# A nanobody against a Fusibacter Se/S carrier-like protein

The starting design is a 126-residue nanobody that sits with all three CDR loops against a largely helical face of its target, the putative Se/S carrier protein-like domain-containing protein from Fusibacter.

Target sequence: MLIAFESTHKAIRTERLLLDQMDIDMIPTPREIGASCGLSITFQIADLEIVKRCLLEEDKTGISLYQYNKEDEVKAIQKSWED

Starting nanobody: QVQLQESGGGLVQAGGSLRLSCAASGSTSNIFRMGWYRQAPGKEREFVAGIGIAGKTRYADSVKGRFTISRDNAKNTVYLQMNSLKPEDTAVYYCAVGLWPSVYAPIGTVEGYDYWGQGTQVTVSS

Predicted structure:
């Protein structure tokens, strides 16, 4: 799973919220997503519900969720935060 | 409004093992981290181990490889398995929990925890 950000501030804030809770990586945003800030966070799909809980009270404007697989170029599929 | 109940402390010979437990009750839905601290007489309270809600762990260097932290999110309970105990491990051990706003503080800091247990004595004899 991948979180893309429109701003560096939101990327850093999200990293701080997740870093001590689960395994994450900060990576350059993959080209197929096209986010303006160029930073993304990857995490395990098993942690998705916990990520949603950590971000429950956050303003999600400019924060996008993707199903993402490095081995499959076509798998950058945007997902809803509400589900 | 979280209450913490520690158990499992006691007297053990050096090289022995103990398992500490701490159950949280009350308003537990926003517990995002759980941890263990200890305080020896005349010393400051020090971080021992912490665990995030998704299971990421962190240990003080002095206990790494000997102590294992775990949690049961369904029971809101944290455990500390203490192996290869040394006399230097003698202290009062405190359970601590951090709620959502405290997650901005690093897991190894006192500021990262909002509620504290009363402590359980661990004594390791030579």

All structures here are computer models, and every effect on binding is predicted from them, not measured. Numbering runs sequentially along each chain, with no antibody scheme, and residues belong to the binder unless marked as the target's.

In CDR1, Ser29 makes a backbone hydrogen bond to target Arg53, and Phe32 rests against target Arg53 and Cys54. Arg33 forms a salt bridge with target Asp20. In CDR2, the backbones of Ile53 and Ala54 hydrogen-bond to target Gln21, while Lys56 lies along target Asp20 and Met22 and bonds to the backbone of target Leu19. In CDR3, Trp100 meets target Glu57, Tyr104 hydrogen-bonds to target Arg13 and Glu58, and Ile107 holds target Asp20 through its backbone.

## CDR3 and the target helices

The first candidate, p.Pro101Leu/p.Val103Pro, is predicted to strengthen binding. Pro101 has no lasting contact, whereas leucine reaches target Gln21 and Cys54. Val103 only grazes the surface, whereas proline settles against target Arg13, Arg16 and Leu17. Asn30 also gains a hydrogen bond to target Arg53. These gains apparently outweigh losing the Arg33 salt bridge, the Trp100 contact and the bond from Tyr104 to target Arg13. Both replacements are carried forward.

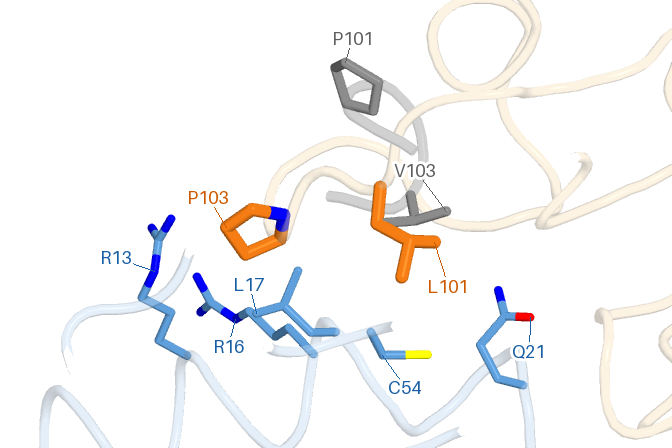
The replacements p.Pro101Leu/p.Val103Pro near target Arg13, Arg16, Leu17, Gln21 and Cys54, with the old binder laid onto the new pose, old side chains gray, new ones orange and target residues blue. The close-ups each come from a single predicted structure, whose polar contacts are dashed; the text follows the consensus of the predictions, so the two can differ.

With p.Ser29Asp/p.Pro103Ser/p.Ile107Val, binding is predicted to weaken sharply, and no reliable pose emerges. Serine may give up the nonpolar fit of Pro103, valine shortens the side chain lying against target Asp20, and aspartate adds charge where CDR1 skims target Arg53. The three effects cannot be separated, and none of the replacements is kept.

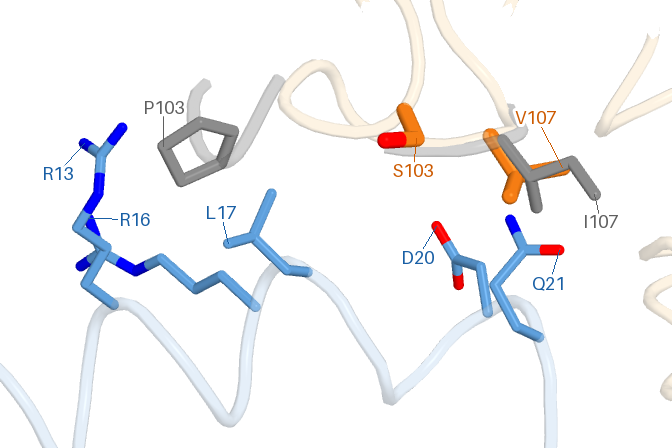
The replacements p.Pro103Ser/p.Ile107Val, laid onto the earlier pose near target Arg13, Arg16, Leu17 and Asp20.

## CDR1 and CDR2 around target Gln21

The single replacement p.Ile53Leu is predicted to strengthen binding. This CDR2 residue keeps its backbone bond to target Gln21 and now also meets target Ile50. The two side chains are equal in size, so moving the branch outward probably improves the nonpolar fit. Phe32 and Lys56 gain backbone bonds to target Gln21, and Arg58 gains a salt bridge with target Asp20. This becomes the best design so far.

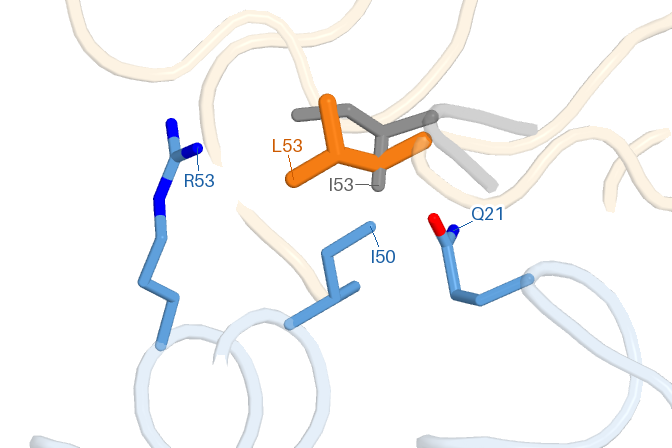
The replacement p.Ile53Leu beside target Gln21, Ile50 and Arg53.

For p.Phe32Tyr/p.Arg33Asn/p.Lys56Arg, the prediction is much weaker binding, and the binder cannot be placed with confidence. Tyrosine adds a hydroxyl to the ring against target Arg53 and Cys54, and arginine brings a broader tip to the side chain along target Asp20, Gln21 and Met22. Either might disturb a close fit, though the loss of the lightly engaged Arg33 could also matter. The candidate is dropped.

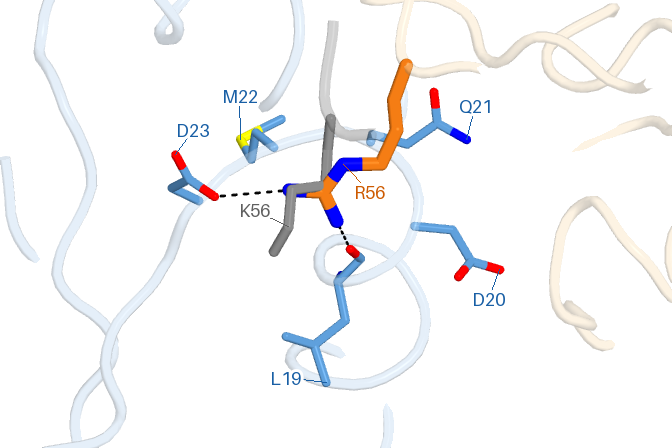
The replacement p.Lys56Arg beside the target stretch from Leu19 to Asp23.

## The outer part of CDR3

The replacement p.Val110Glu is predicted to leave binding about the same. Neither side chain makes steady contact with the target, which may be why the added charge is tolerated. The Arg58 salt bridge disappears in this model without an evident cost. Val110 stays.

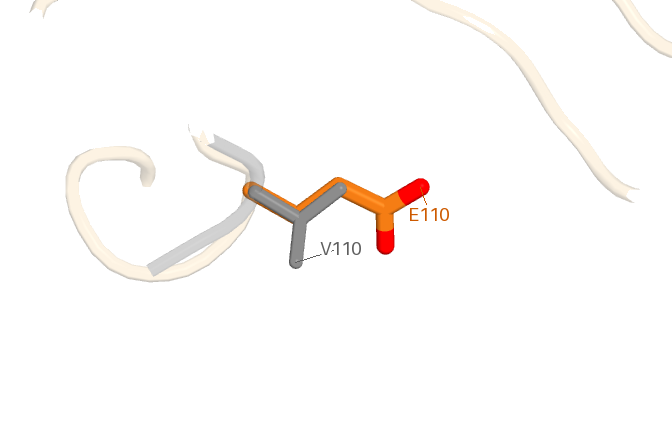
The replacement p.Val110Glu, with no target residue close enough to draw.

## Across the three loops

The candidate p.Phe32Tyr/p.Arg33Lys/p.Ala54Ser is predicted to weaken binding greatly. It yields no trustworthy pose and is set aside. Lysine preserves the charge at position 33, but the other replacements add hydroxyls to two nonpolar contacts: Phe32, and Ala54 against target Met22 and Ile50. Burying a hydroxyl without a partner is costly, which offers one possible explanation.

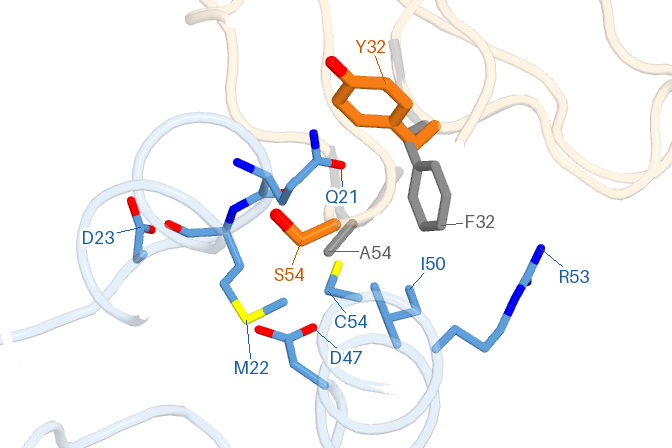
The replacements p.Phe32Tyr/p.Ala54Ser, laid onto the earlier pose near target Gln21, Met22, Ile50, Arg53 and Cys54.

Next, p.Gly52Asp/p.Tyr104His is predicted to weaken binding severely, leaving the pose uncertain. In the best design so far, Gly52 only brushes target Asp20 and Gln21, and Tyr104 only brushes target Arg13 and Arg16. Such light contacts explain little, although an aspartate at 52 might crowd CDR2 or repel target Asp20. Neither replacement is kept.

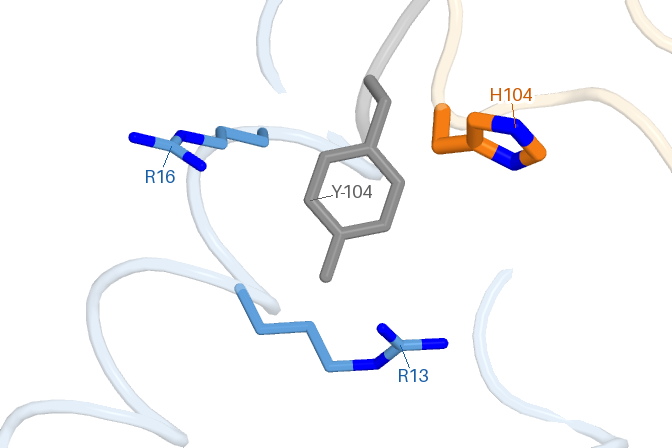
The replacement p.Tyr104His, laid onto the earlier pose near target Arg13 and Arg16.

With p.Gly52Asn/p.Leu101Lys/p.Pro106Arg, predicted binding is far weaker, and no dependable pose is found. Lysine puts a charge where leucine fits against target Gln21 and Cys54. The other replacements remove a glycine and a proline near target Asp20, both residue types that shape loops. Any of these could contribute, and all are discarded.

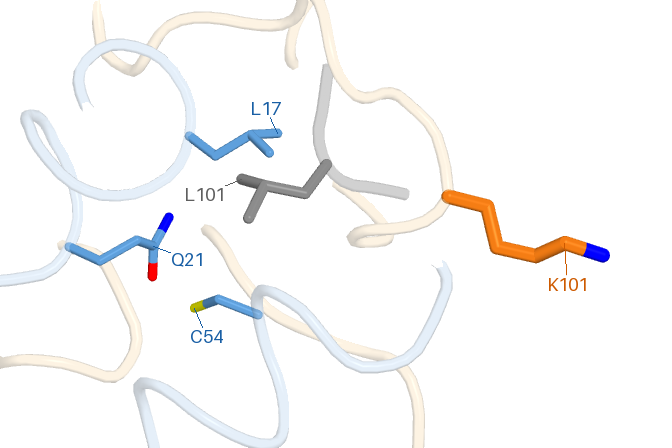
The replacement p.Leu101Lys, laid onto the earlier pose near target Leu17, Gln21 and Cys54.

## CDR2 and the flanks of CDR3

The pair p.Gly108Gln/p.Gly112Ala is predicted to strengthen binding. Neither CDR3 position holds a steady target contact before or after, so contacts do not explain the gain. Replacing flexible glycines may steady the loop, but that is an inference. Both replacements enter the best design so far.

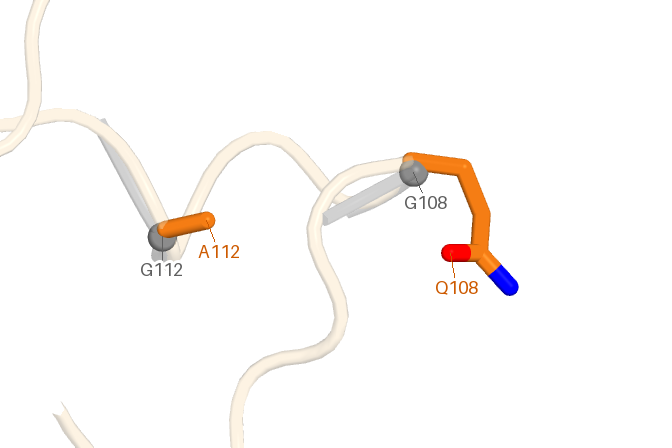
The replacements p.Gly108Gln/p.Gly112Ala, with no target residue near enough to show.

The combination p.Ala54Phe/p.Ser102Gly is predicted to weaken binding substantially, with no convincing pose. Ala54 sits against target Met22 and Ile50 while bonding, backbone to backbone, with target Gln21, so there may be no room for a ring. Ser102 only skims target Leu17, but glycine there could loosen CDR3. The pair is rejected.

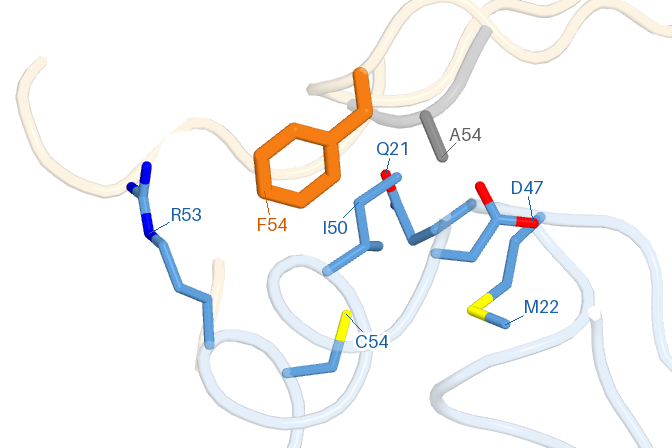
The replacement p.Ala54Phe near target Gln21, Met22, Asp47 and Ile50.

For p.Lys56Asn/p.Gln108Gly/p.Val110Pro, binding is predicted to weaken greatly, and the pose is unresolved. Asparagine is probably too short to copy Lys56, which runs along target Asp20, Gln21 and Met22 and bonds to the backbone of target Leu19. Positions 108 and 110 have no steady contacts to lose, though glycine and proline could reshape the loop. Nothing is carried forward.

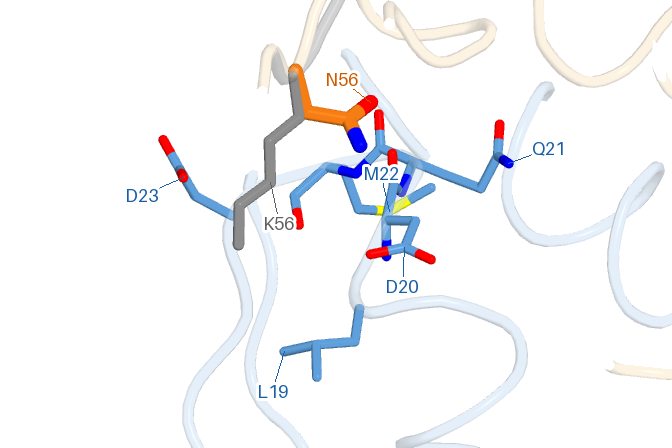
The replacement p.Lys56Asn, laid onto the earlier pose beside target Leu19 to Asp23.

The candidate p.Arg33Leu/p.Gly55Leu/p.Trp100Lys, which alters each loop, is predicted to strengthen binding. The Arg33 salt bridge to target Asp20, present again in the best design so far, gives way to a faint leucine contact. Position 55 grazes target Gln21 before and after, and neither residue at 100 steadily engages the target. The contacts leave the gain unexplained, but the salt bridge appears dispensable. All three replacements are kept.

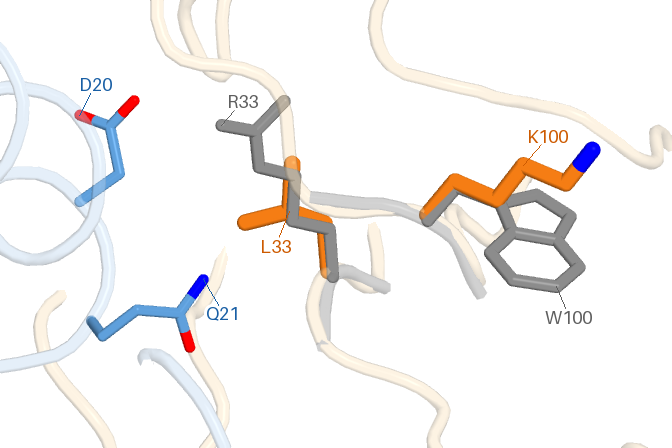
The replacements p.Arg33Leu/p.Trp100Lys, shown with target Asp20 and Gln21.

## The patch around target Gln21 and Cys54

With p.Phe32Thr/p.Leu33Met/p.Ser102Arg, binding is predicted to weaken. Phe32 covers target Gln21, Arg53 and Cys54, whereas threonine makes only glancing contact and loses the backbone bond to target Gln21. Met33 remains marginal, and Arg102 finds no steady partner. Ile31 and Leu53 gain contacts with target Arg53, but Asn30 and Lys56 lose hydrogen bonds. Loss of the ring is a plausible cause, though it is not isolated, and the candidate is dropped.

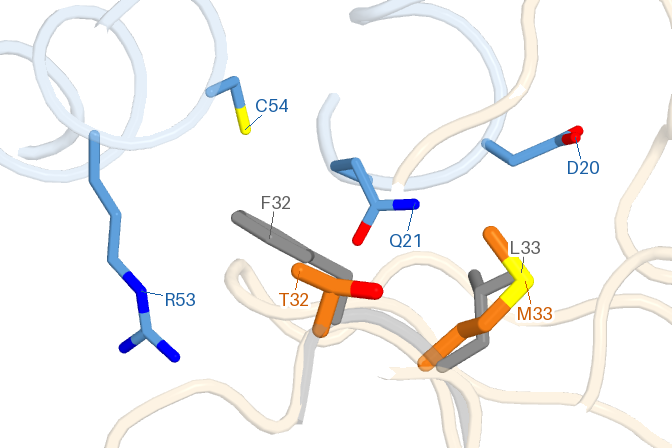
The replacements p.Phe32Thr/p.Leu33Met near target Asp20, Gln21, Arg53 and Cys54.

The pair p.Leu101Thr/p.Pro106His is predicted to weaken binding and is not retained. Threonine still meets target Gln21 and Cys54 but lacks leucine's reach to target Leu17, while position 106 stays at the fringe of target Asp20. The backbone bond from Phe32 to target Gln21 is lost, as is the packing of Lys56 against that residue.

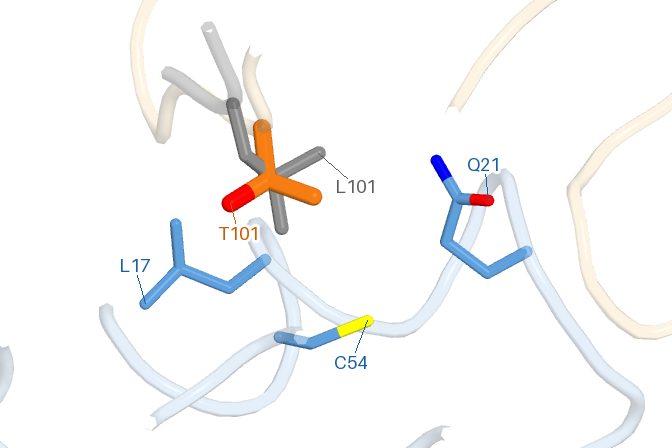
The replacement p.Leu101Thr beside target Leu17, Gln21 and Cys54.

On its own, p.Leu101His is predicted to weaken binding. Histidine holds none of leucine's contacts, and Asn30 and Phe32 lose hydrogen bonds too. New contacts from Leu53, Lys100 and Tyr104 do not compensate. Read alongside proline, lysine and threonine at this position, the result suggests a site suited to an aliphatic side chain of leucine's reach. Leu101 stays.

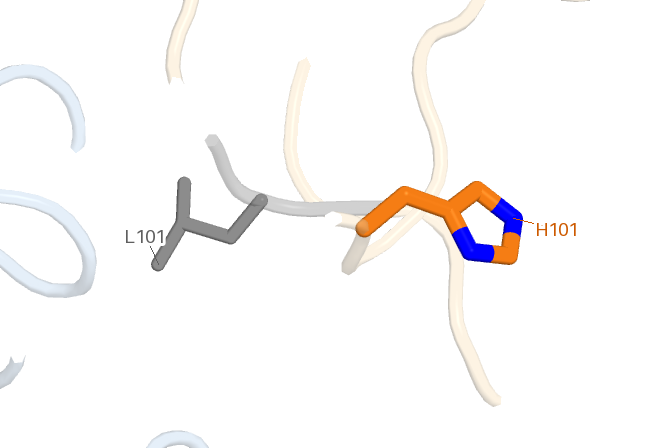
The replacement p.Leu101His, with the old binder laid onto the new pose and no target residue close enough to draw.

## Along target Arg13 to Met22 and the neighbouring helix

The single replacement p.Lys56Asn is predicted to weaken binding drastically, and no reliable pose remains. Lys56 bonds to the backbones of target Leu19 and Gln21 and lies against target Gln21 and Met22. Its long chain and charged tip probably suit this spot, where a helix ends and can expose carbonyl oxygens. This replacement alone could account for the earlier loss in the candidate containing it. Lysine is retained.

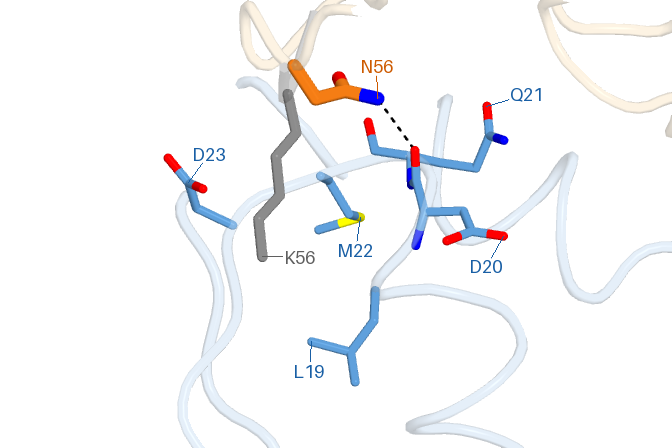
The replacement p.Lys56Asn near target Leu19, Asp20, Gln21 and Met22.

For p.Gly52Pro/p.Tyr104Leu/p.Ile107Leu, the prediction is far weaker binding, without a credible pose. Proline may distort CDR2 near target Gln21, Leu104 removes a ring near target Arg13 and Arg16, and Leu107 alters the branching against target Asp20. No single cause can be assigned, and the candidate is discarded.

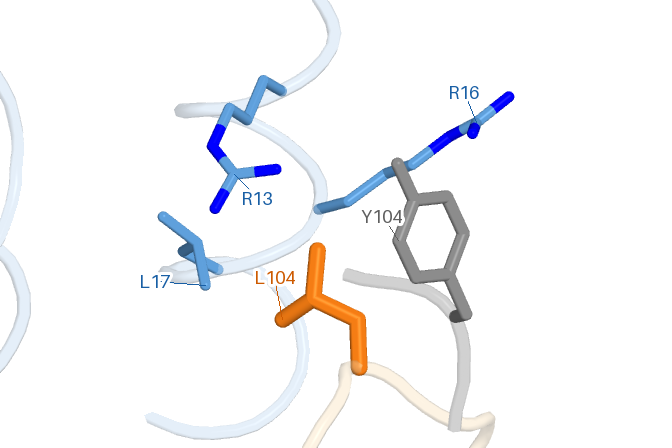
The replacement p.Tyr104Leu, laid onto the earlier pose near target Arg13, Arg16 and Leu17.

The candidate p.Phe32Leu/p.Leu53Trp/p.Pro103Trp is predicted to weaken binding sharply, and its placement is uncertain. It removes the Phe32 ring and puts bulky indoles where Leu53 meets target Ile50 and where Pro103 meets target Arg13, Arg16 and Leu17. Crowding is a reasonable guess. The best design so far is unchanged.

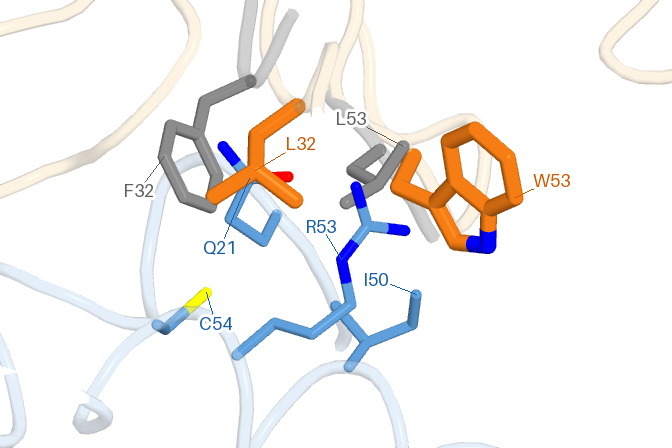
The replacements p.Phe32Leu/p.Leu53Trp near target Gln21, Ile50, Arg53 and Cys54.

## The whole interface

The best design overall carries p.Arg33Leu/p.Ile53Leu/p.Gly55Leu/p.Trp100Lys/p.Pro101Leu/p.Val103Pro/p.Gly108Gln/p.Gly112Ala. It is predicted to bind far more strongly than the starting design, and its interface is modelled with confidence.

Its sequence: QVQLQESGGGLVQAGGSLRLSCAASGSTSNIFLMGWYRQAPGKEREFVAGIGLALKTRYADSVKGRFTISRDNAKNTVYLQMNSLKPEDTAVYYCAVGLKLSPYAPIQTVEAYDYWGQGTQVTVSS

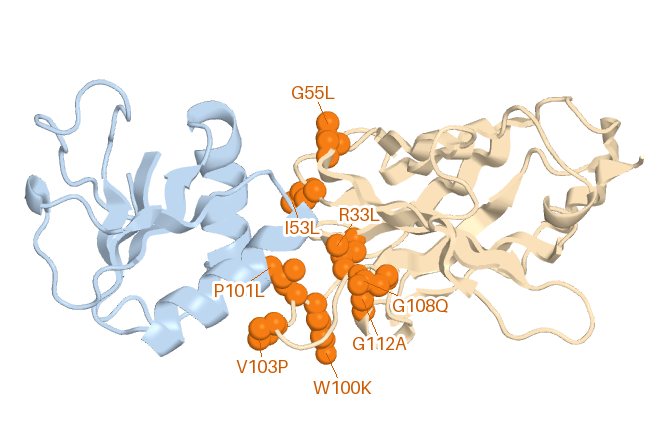
The whole final complex, with the target pale blue, the binder pale orange and side chains that differ from the start as orange spheres.

The predictions favor a binder that surrounds target Gln21 with backbone hydrogen bonds from positions 32, 53, 54 and 56. Around this centre, Ser29 and Asn30 bond to target Arg53, while Arg58 and the Ile107 backbone engage target Asp20.

Single replacements give the clearest side-chain preferences: leucine at 53 against target Ile50, lysine at 56 reaching the backbone of target Leu19, and leucine at 101 against target Leu17, Gln21 and Cys54. Combined replacements point, less firmly, to phenylalanine at 32, glycine at 52, a small nonpolar alanine at 54, a compact proline at 103, isoleucine at 107, and glutamine and alanine over glycine at 108 and 112.

The predictions argue against a short, neutral side chain at 56 and polar or charged ones at 101. More tentatively, they disfavor extra bulk at 52, 53, 54 and 103, and hydroxyls at 32 and 54. What they favor is close nonpolar packing that leaves the backbone bonds to target Gln21 intact.